# Reading a nanobody interface on Corynebacterium acyl carrier protein

The serine that normally carries the phosphopantetheine arm was the landmark of this nanobody's site on Corynebacterium acyl carrier protein. All structures and binding outcomes here were computed rather than measured.

Target sequence: MSNDFSAQLQARFQGAQPRNDSPEPSDVYGKLTQLISKVTGITEGLERDARFEDLGVASLDFIELTVRAEDEFKVRLEEETMAEISTIGELVNYVEEHQ

Starting nanobody: EVQLVESGGGLVQAGGSLRLFCAASGFTFNKFGIAWLRQAPGKRREWVADIGLEGIAAYADSVKDRFTISRDNAKNTVSLQMNSLKPEDTAIYFCARASGVAGLFLSPNVSLYKYWGQGTQVTVSS

A model of the two together, with the target as the first chain:
């Protein structure tokens, strides 16, 4: 209960002070790599041609990444779609095409 | 480039056992889940079992407690131990991998398995 409430409060306060931190990414690539880093802790090697299999993303982290990406970008990331995606750039392209 | 070669099939009496092997090459084996699929005469290909890159296995209800999937990442092989075989287990057995990021996790959805070998025939006589 309190974790969901605390997260909502923190998101609201961050929205109230956007001018005092580093630029938020504005494109899908930037937003998606930020999300990957938040979920997985991976901060390097997130180039467009990076393959997810080479990044060492755990299955549970990838499930969480998928759910969060669907919510943030308002897209569906079904198993059949994910079977056609191997790299960060391919995921970015899919999201850009289906927003 | 992705290659999966099944072996170990044969004729066995009902109640008997058989061990299937799958040799994998052309991809980084330890980063992907691997499944066994099967196709009985006149039927659609069905998912039998899979084993994730972390070694966690899942099984179709029809084979649970009789079949055991295992993997050897050092040899790039997967095996399927089949015990208490029944005539309805008669099928061509395929070792398979899903494409894209779907290959990083377990799924009983047969349509995701884009890579499979020639298969190995298992025939269980009554």
């Amino acid at each position: 209960m309190s974790n969901d409430f605390s997260a909502q409060l923190q998101a609201r306060f961050q929205g109230a002070q956007p001018r005092n931190d580093s630029p938020e990414p504005s494109d899908v690539y930037g937003k998606l790599t930020q999300l990957i880093s938040k979920v997985t802790g991976i901060t390097e090697g997130l180039e467009r041609d990076a393959r997810f299999e080479d990044l060492g993303v755990a299955s549970l982290d990838f499930i969480e990444l998928t759910v969060r990406a669907e919510d943030e970008f308002k897209v569906r990331l079904e198993e059949e779609t994910m079977a056609e995606i191997s790299t960060i750039g391919e995921l970015v392209n899919y999201v850009e095409e289906h927003q | 480039e992705v290659q999966l070669v099944e072996s170990g099939g044969g004729l066995v009496q009902a109640g008997g056992s058989l061990r299937l092997f799958c040799a994998a090459s052309g991809f980084t084996f330890n980063k992907f889940g691997i499944a066994w699929l099967r196709q009985a005469p006149g039927k659609r290909r069905e998912w039998v079992a899979d084993i994730g890159l972390e070694g966690i296995a899942a099984y179709a209800d029809s084979v649970k407690d009789r079949f055991t999937i295992s993997r050897d990442n050092a040899k790039n092989t997967v095996s399927l131990q089949m015990n208490s075989l029944k005539p309805e287990d008669t099928a061509i057995y395929f070792c398979a991998r899903a494409s894209g990021v779907a290959g990083l996790f377990l799924s009983p959805n047969v349509s995701l398995y884009k890579y499979w070998g020639q298969g190995t025939q298992v025939t269980v006589s009554s």

Numbering is sequential along each chain, with no antibody scheme applied. Initially, the binder's CDR3 reached that serine, S59, along with target F52, F62 and the stretch from E79 to I85, while CDR1 met target E53 and D54. Each variant made one substitution in the template, meaning the best binder so far.

## L112K

L112 in CDR3 rested against target E79 and E80. Owing to L112K, the predicted complex weakened. No reliable pose emerged, so the reason is uncertain, but leucine's compact packing may have been worth more than a complementary charge.

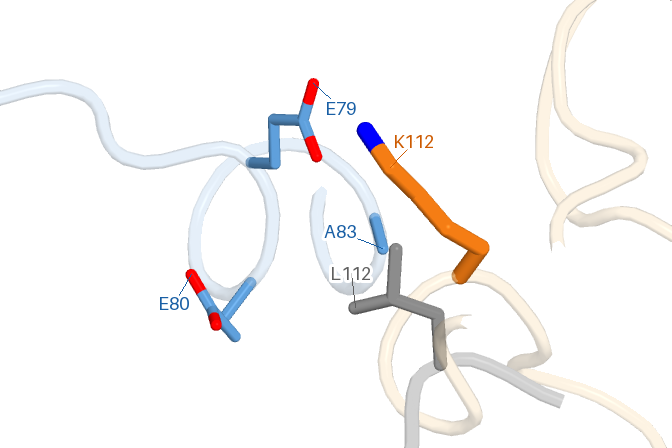
L112K beside target E79, E80 and A83, with the old side chain gray, the new one orange and target residues blue. Throughout, dashed lines are the polar contacts of just the one model drawn; the text follows the consensus of the predictions, so the two can differ.

## L53Y

L53 in CDR2 had no consistent target contact. The L53Y variant's predicted binding outperformed the template's, and it was carried forward. Tyrosine only grazed target A58 and S59, so its longer reach is at most a partial explanation.

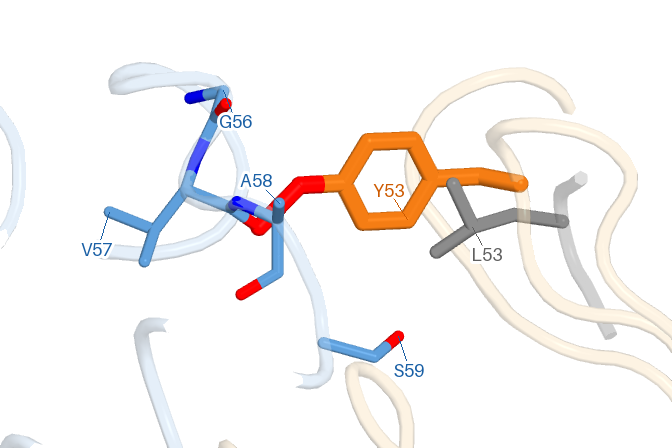
L53Y near target G56, V57, A58 and S59.

## V101A

V101 in CDR3 nestled among target F52, F62, M82 and I85, hydrogen bonding backbone to backbone with M82 and I85. V101A was predicted to reduce affinity. The variant could not be placed confidently; alanine probably left this hydrophobic pocket underfilled.

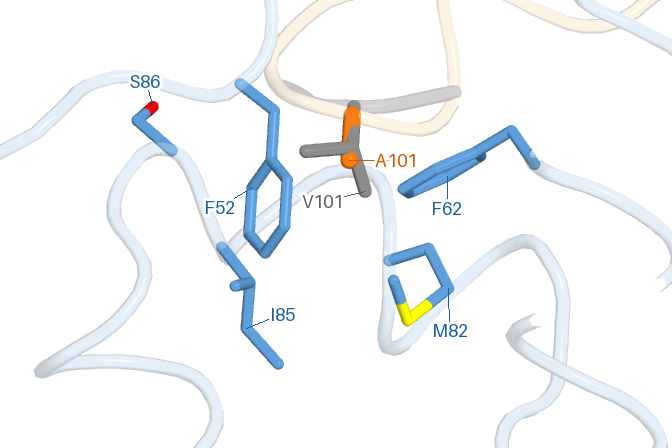
V101A among target F52, F62, M82 and I85.

## L112Q

The template's L112 leaned on target E79 and E80. The L112Q variant's modelled grip was far looser than before, with no dependable pose. Glutamine, like lysine, is polar and flexible, and perhaps fitted less well along the glutamates' carbon stems.

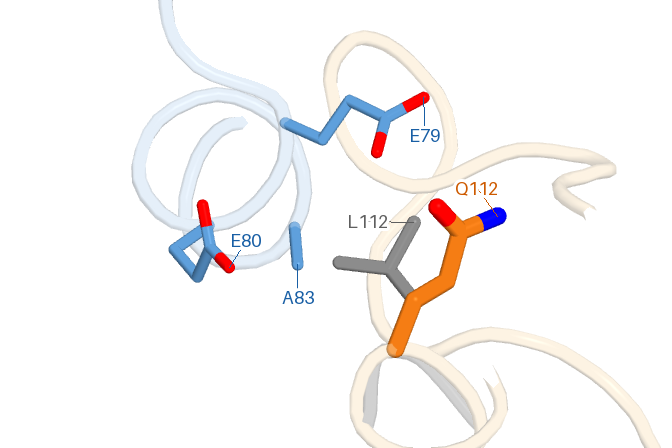
L112Q laid onto the earlier pose, beside target E79, E80 and A83.

## S111H

S111 in CDR3 just brushed target E80. When evaluated, S111H hurt predicted binding. No trustworthy pose resulted, and serine's faint contact explained little, although a ring may have crowded the loop.

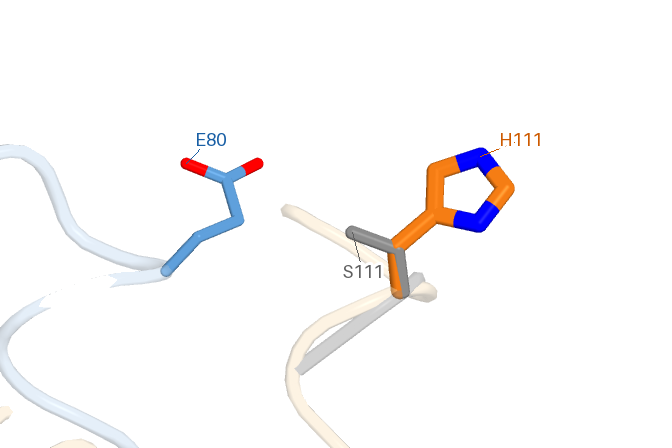
S111H laid onto the earlier pose, near target E80.

## G52L

G52 in CDR2 made no lasting contact with the target. With G52L, the predicted complex strengthened, and this variant became the template. Leucine lightly touched target S59, while binder K31 gained a salt bridge to target D54. The benefit may have come indirectly, through how the loops sat.

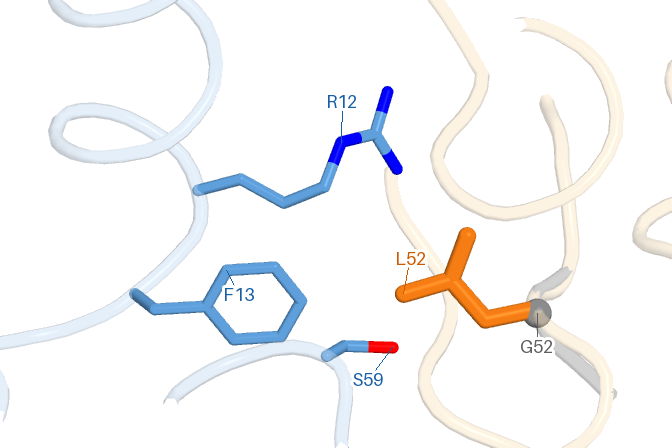
G52L near target R12, F13 and S59, with the old binder laid onto the new pose.

## L112Y

Binder L112 still lay against target E79 and E80. In predicted binding, L112Y fell far short of the template and gave no reliable pose. Charged, polar and aromatic replacements had now all lost ground, suggesting a preference for leucine's size and aliphatic shape.

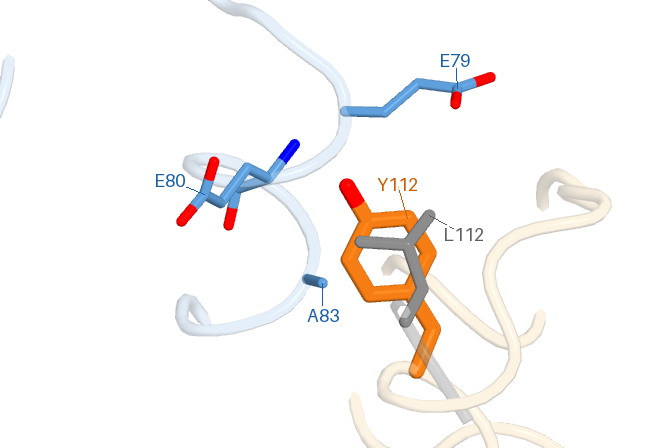
L112Y beside target E79, E80 and A83.

## F105W

F105 in CDR3 packed against target F62. F105W was a strongly affinity-reducing substitution in the prediction. No convincing pose remained to inspect, but the larger indole plausibly overfilled a space suited to a phenyl ring.

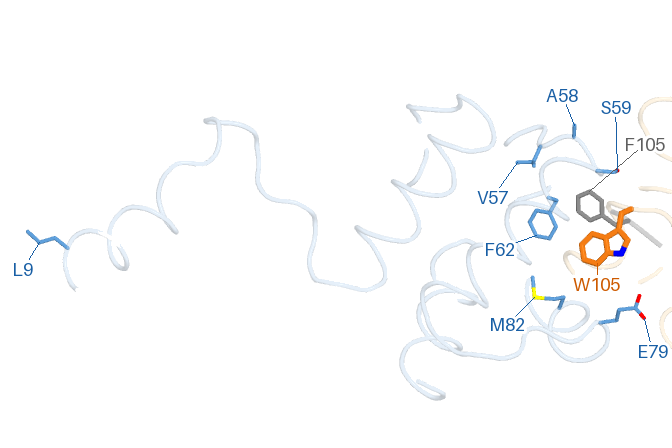
F105W with target residues including S59, F62, E79 and M82.

## L104Y

L104 in CDR3 sat against target F52 and E53. The L104Y variant's predicted grip was far tighter than before, making it the template.

Tyrosine contacted target F52, V57, A58, S59 and F62 and hydrogen bonded to the backbones of F52, E53 and V57, while its own backbone bonded to S59. A ring tipped with a hydroxyl probably suited this mix of nonpolar surface and available backbone groups.

The pose also shifted. Binder K31 left target E53 and D54 for V57 and A58, binder L52 settled against target S59, and binder Y53 lost a hydrogen bond to the target's V57 backbone.

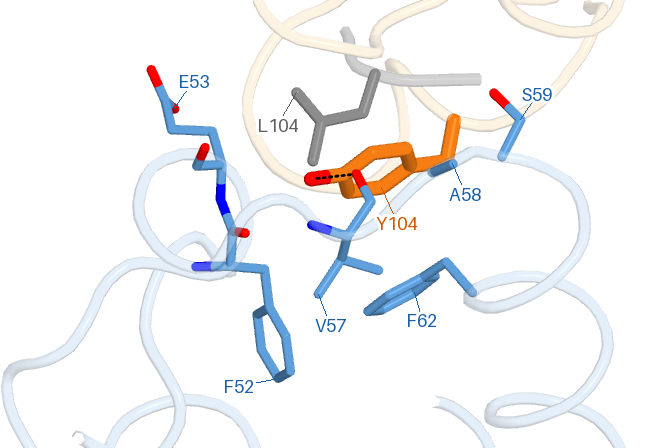
L104Y among target F52, E53, V57, A58, S59 and F62.

## V101F

Binder V101 occupied the pocket lined by target F52, F62, M82 and I85. On evaluation, V101F badly hurt predicted binding. Phenylalanine kept valine's contacts, but binder Y104 lost its packing with target F52 and V57 and its hydrogen bond to V57. With alanine apparently too small, phenylalanine seemed large enough to displace a neighbour.

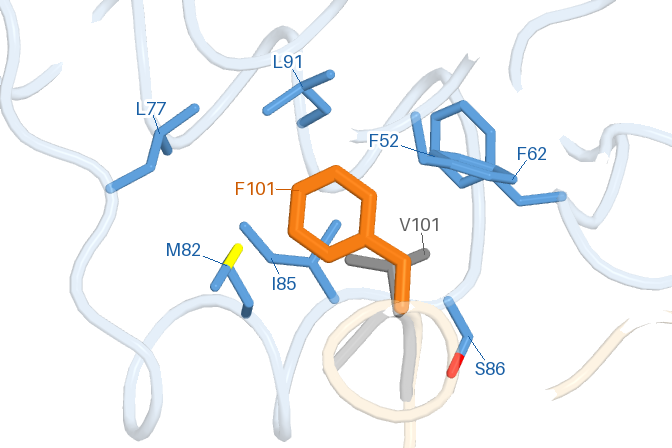
V101F with target residues including F52, F62, M82 and I85.

## G33L

G33 in CDR1 skimmed target S59. Owing to G33L, the modelled complex weakened greatly. Leucine touched S59 just as faintly, and binder Y104 lost its packing against target F52. The added bulk may have disturbed the binder's own loops.

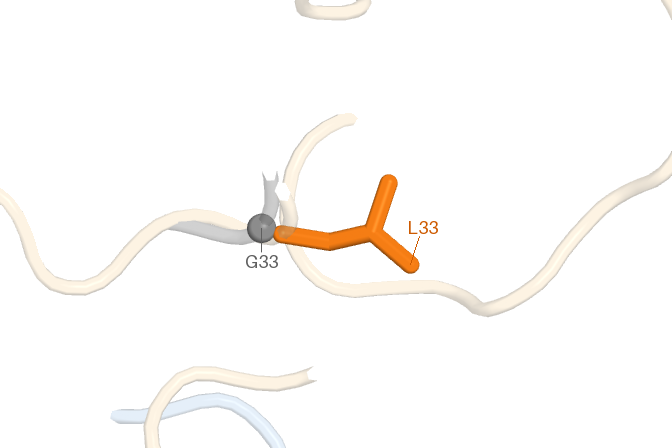
G33L, with no target residue close enough to be drawn.

## S99G

S99 in CDR3 hydrogen bonded to the backbone of target A83. The S99G variant underperformed the template in predicted binding. Glycine only grazed target M82 and A83, although binder G100 gained a backbone bond to A83. That apparently did not offset the missing hydroxyl or the extra flexibility.

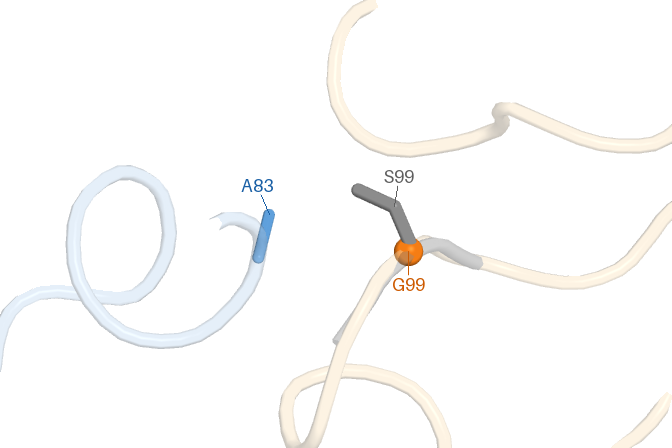
S99G beside target A83.

## K31M

K31 in CDR1 lay along target V57 and A58. K31M was predicted to reduce affinity sharply. Methionine kept those contacts and added target G56, but binder L52 and E54 lost their packing with target S59, and E54 its bond to target L60. The cost to CDR2 probably outweighed the gains.

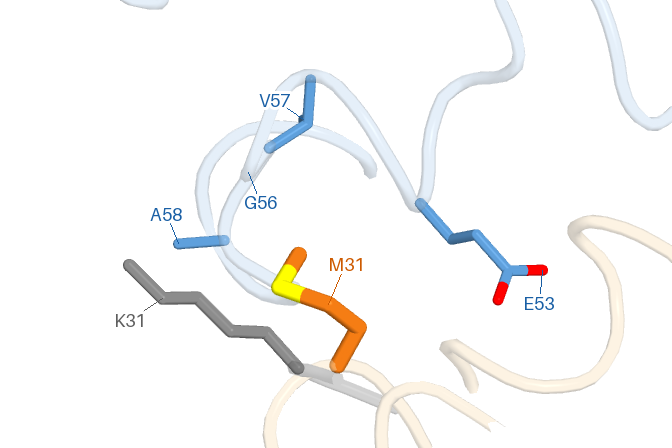
K31M near target E53, G56, V57 and A58.

## V101P

Besides filling its pocket, binder V101 paired with the backbones of target M82 and I85. The V101P variant's computed grip was far looser than before. Those bonds and the I85 packing disappeared, as did binder A102's bond to target M82. Proline lacks a backbone NH and restricts the chain, which likely broke the pairing.

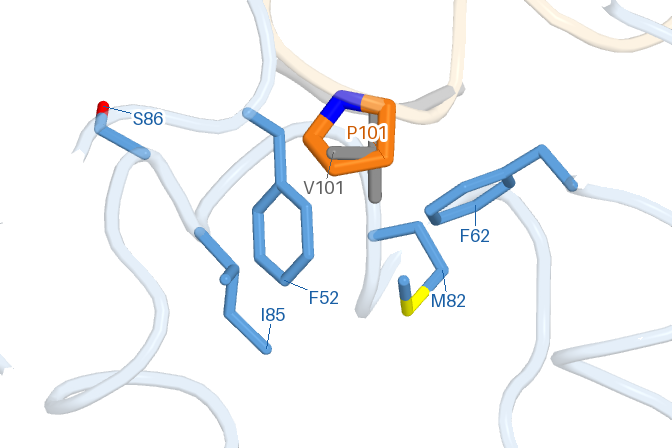
V101P among target F52, F62, M82 and I85.

## E54Q

E54 in CDR2 contacted target S59 and L60 and hydrogen bonded to their backbones. When modelled, E54Q hurt binding severely. Glutamine scarcely reached S59, and binder K31 and L52 lost their packing too. S59 and L60 began a helix, where free backbone NH groups probably favored a carboxylate over a neutral amide.

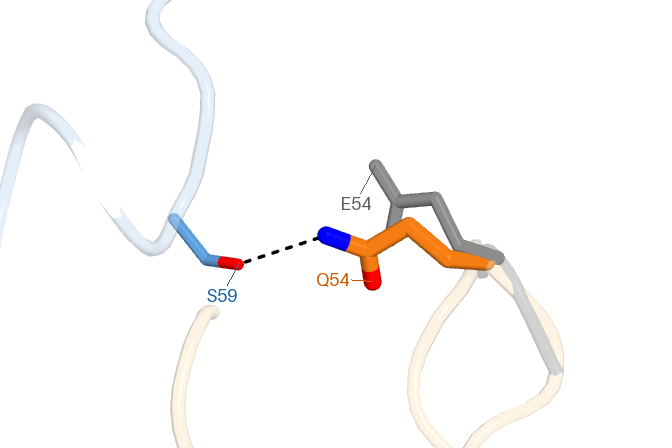
E54Q near target S59, with the old binder laid onto the new pose.

## A102H

A102 in CDR3 fitted against target M82 and A83, sharing a backbone hydrogen bond with M82. With A102H, the predicted complex became much weaker. No credible pose emerged; such closely paired backbones presumably left little room for histidine.

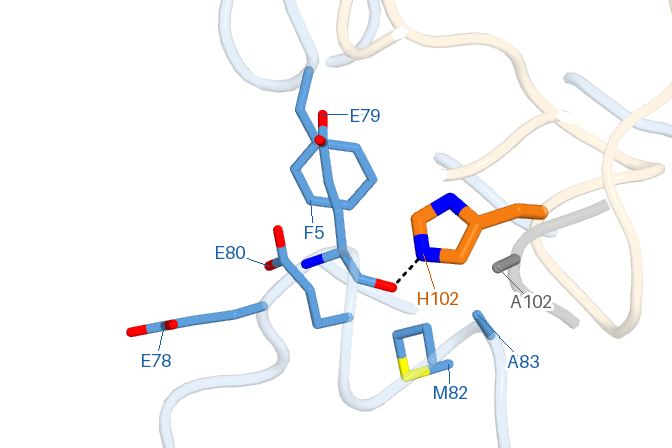
A102H with target residues including E79, E80, M82 and A83.

## L106V

L106 in CDR3 had no persistent target contact. The L106V variant's predicted binding fell far below the template's. Valine had none either, but binder N109 lost its hydrogen bond to target E79. The contacts hardly explained so large a drop; beta branching may have altered the loop's shape.

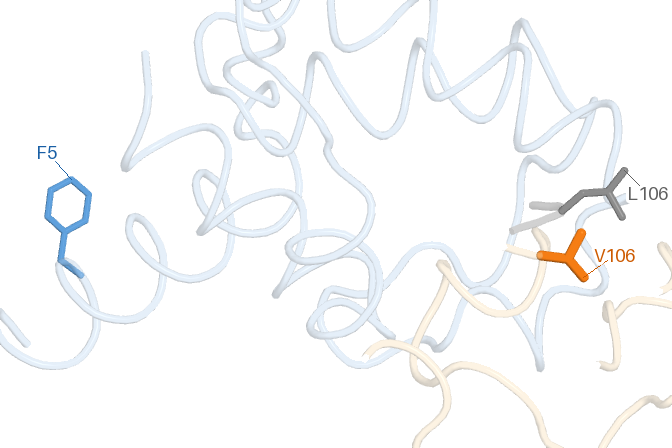
L106V near target F5.

## K31L

The template's K31 rested on target V57 and A58. K31L was a strongly affinity-reducing substitution in the model. Leucine and binder T28 engaged target E53, while binder L52 and E54 lost contacts with target S59. As with methionine, replacing lysine seemed to favor CDR1 contacts at CDR2's expense.

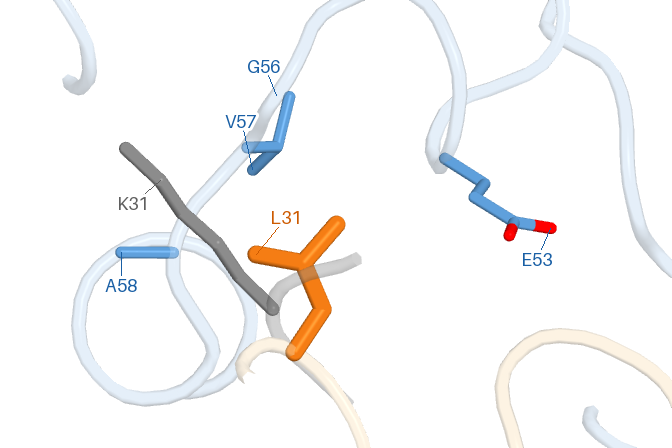
K31L near target E53, G56, V57 and A58.

## G52L+L53Y+L104Y

The best design overall carried G52L+L53Y+L104Y. It was predicted to bind far better than the start, with a confidently modelled interface.

Final sequence: EVQLVESGGGLVQAGGSLRLFCAASGFTFNKFGIAWLRQAPGKRREWVADILYEGIAAYADSVKDRFTISRDNAKNTVSLQMNSLKPEDTAIYFCARASGVAGYFLSPNVSLYKYWGQGTQVTVSS

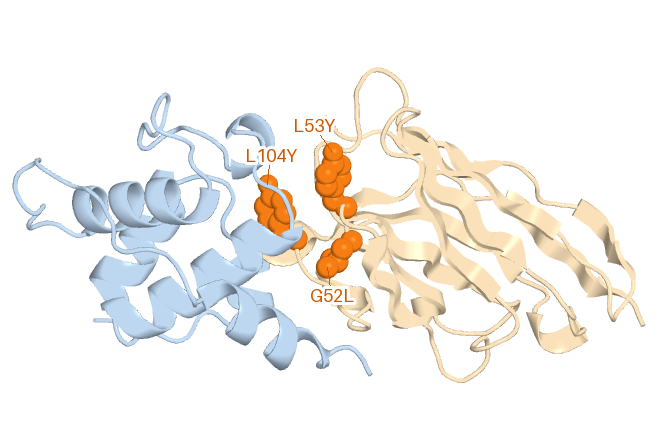
The whole final complex, with the target pale blue, the binder pale orange and the G52L+L53Y+L104Y side chains as orange spheres.

## What this target wants from a binder

The predictions favored a closely fitted CDR3: valine at 101 in the target's F52/F62/M82/I85 pocket, a small alanine at 102, and phenylalanine at 105 against target F62. Tyrosine at 104 gave the largest predicted gain, combining packing with hydrogen bonds to the target backbone.

Around that core, they favored a carboxylate at binder position 54 facing target S59 and L60, with leucine at binder 52 and tyrosine at 53. Lysine at 31, serine at 99 and leucines at 106 and 112 were also worth keeping in the binder.

They disfavored extra bulk at binder positions 33, 101, 102, 105 and 111, alanine or proline at 101, and hydrophobic replacements at 31. Even beside the target's glutamates, a positive charge at 112 was predicted to serve less well than leucine.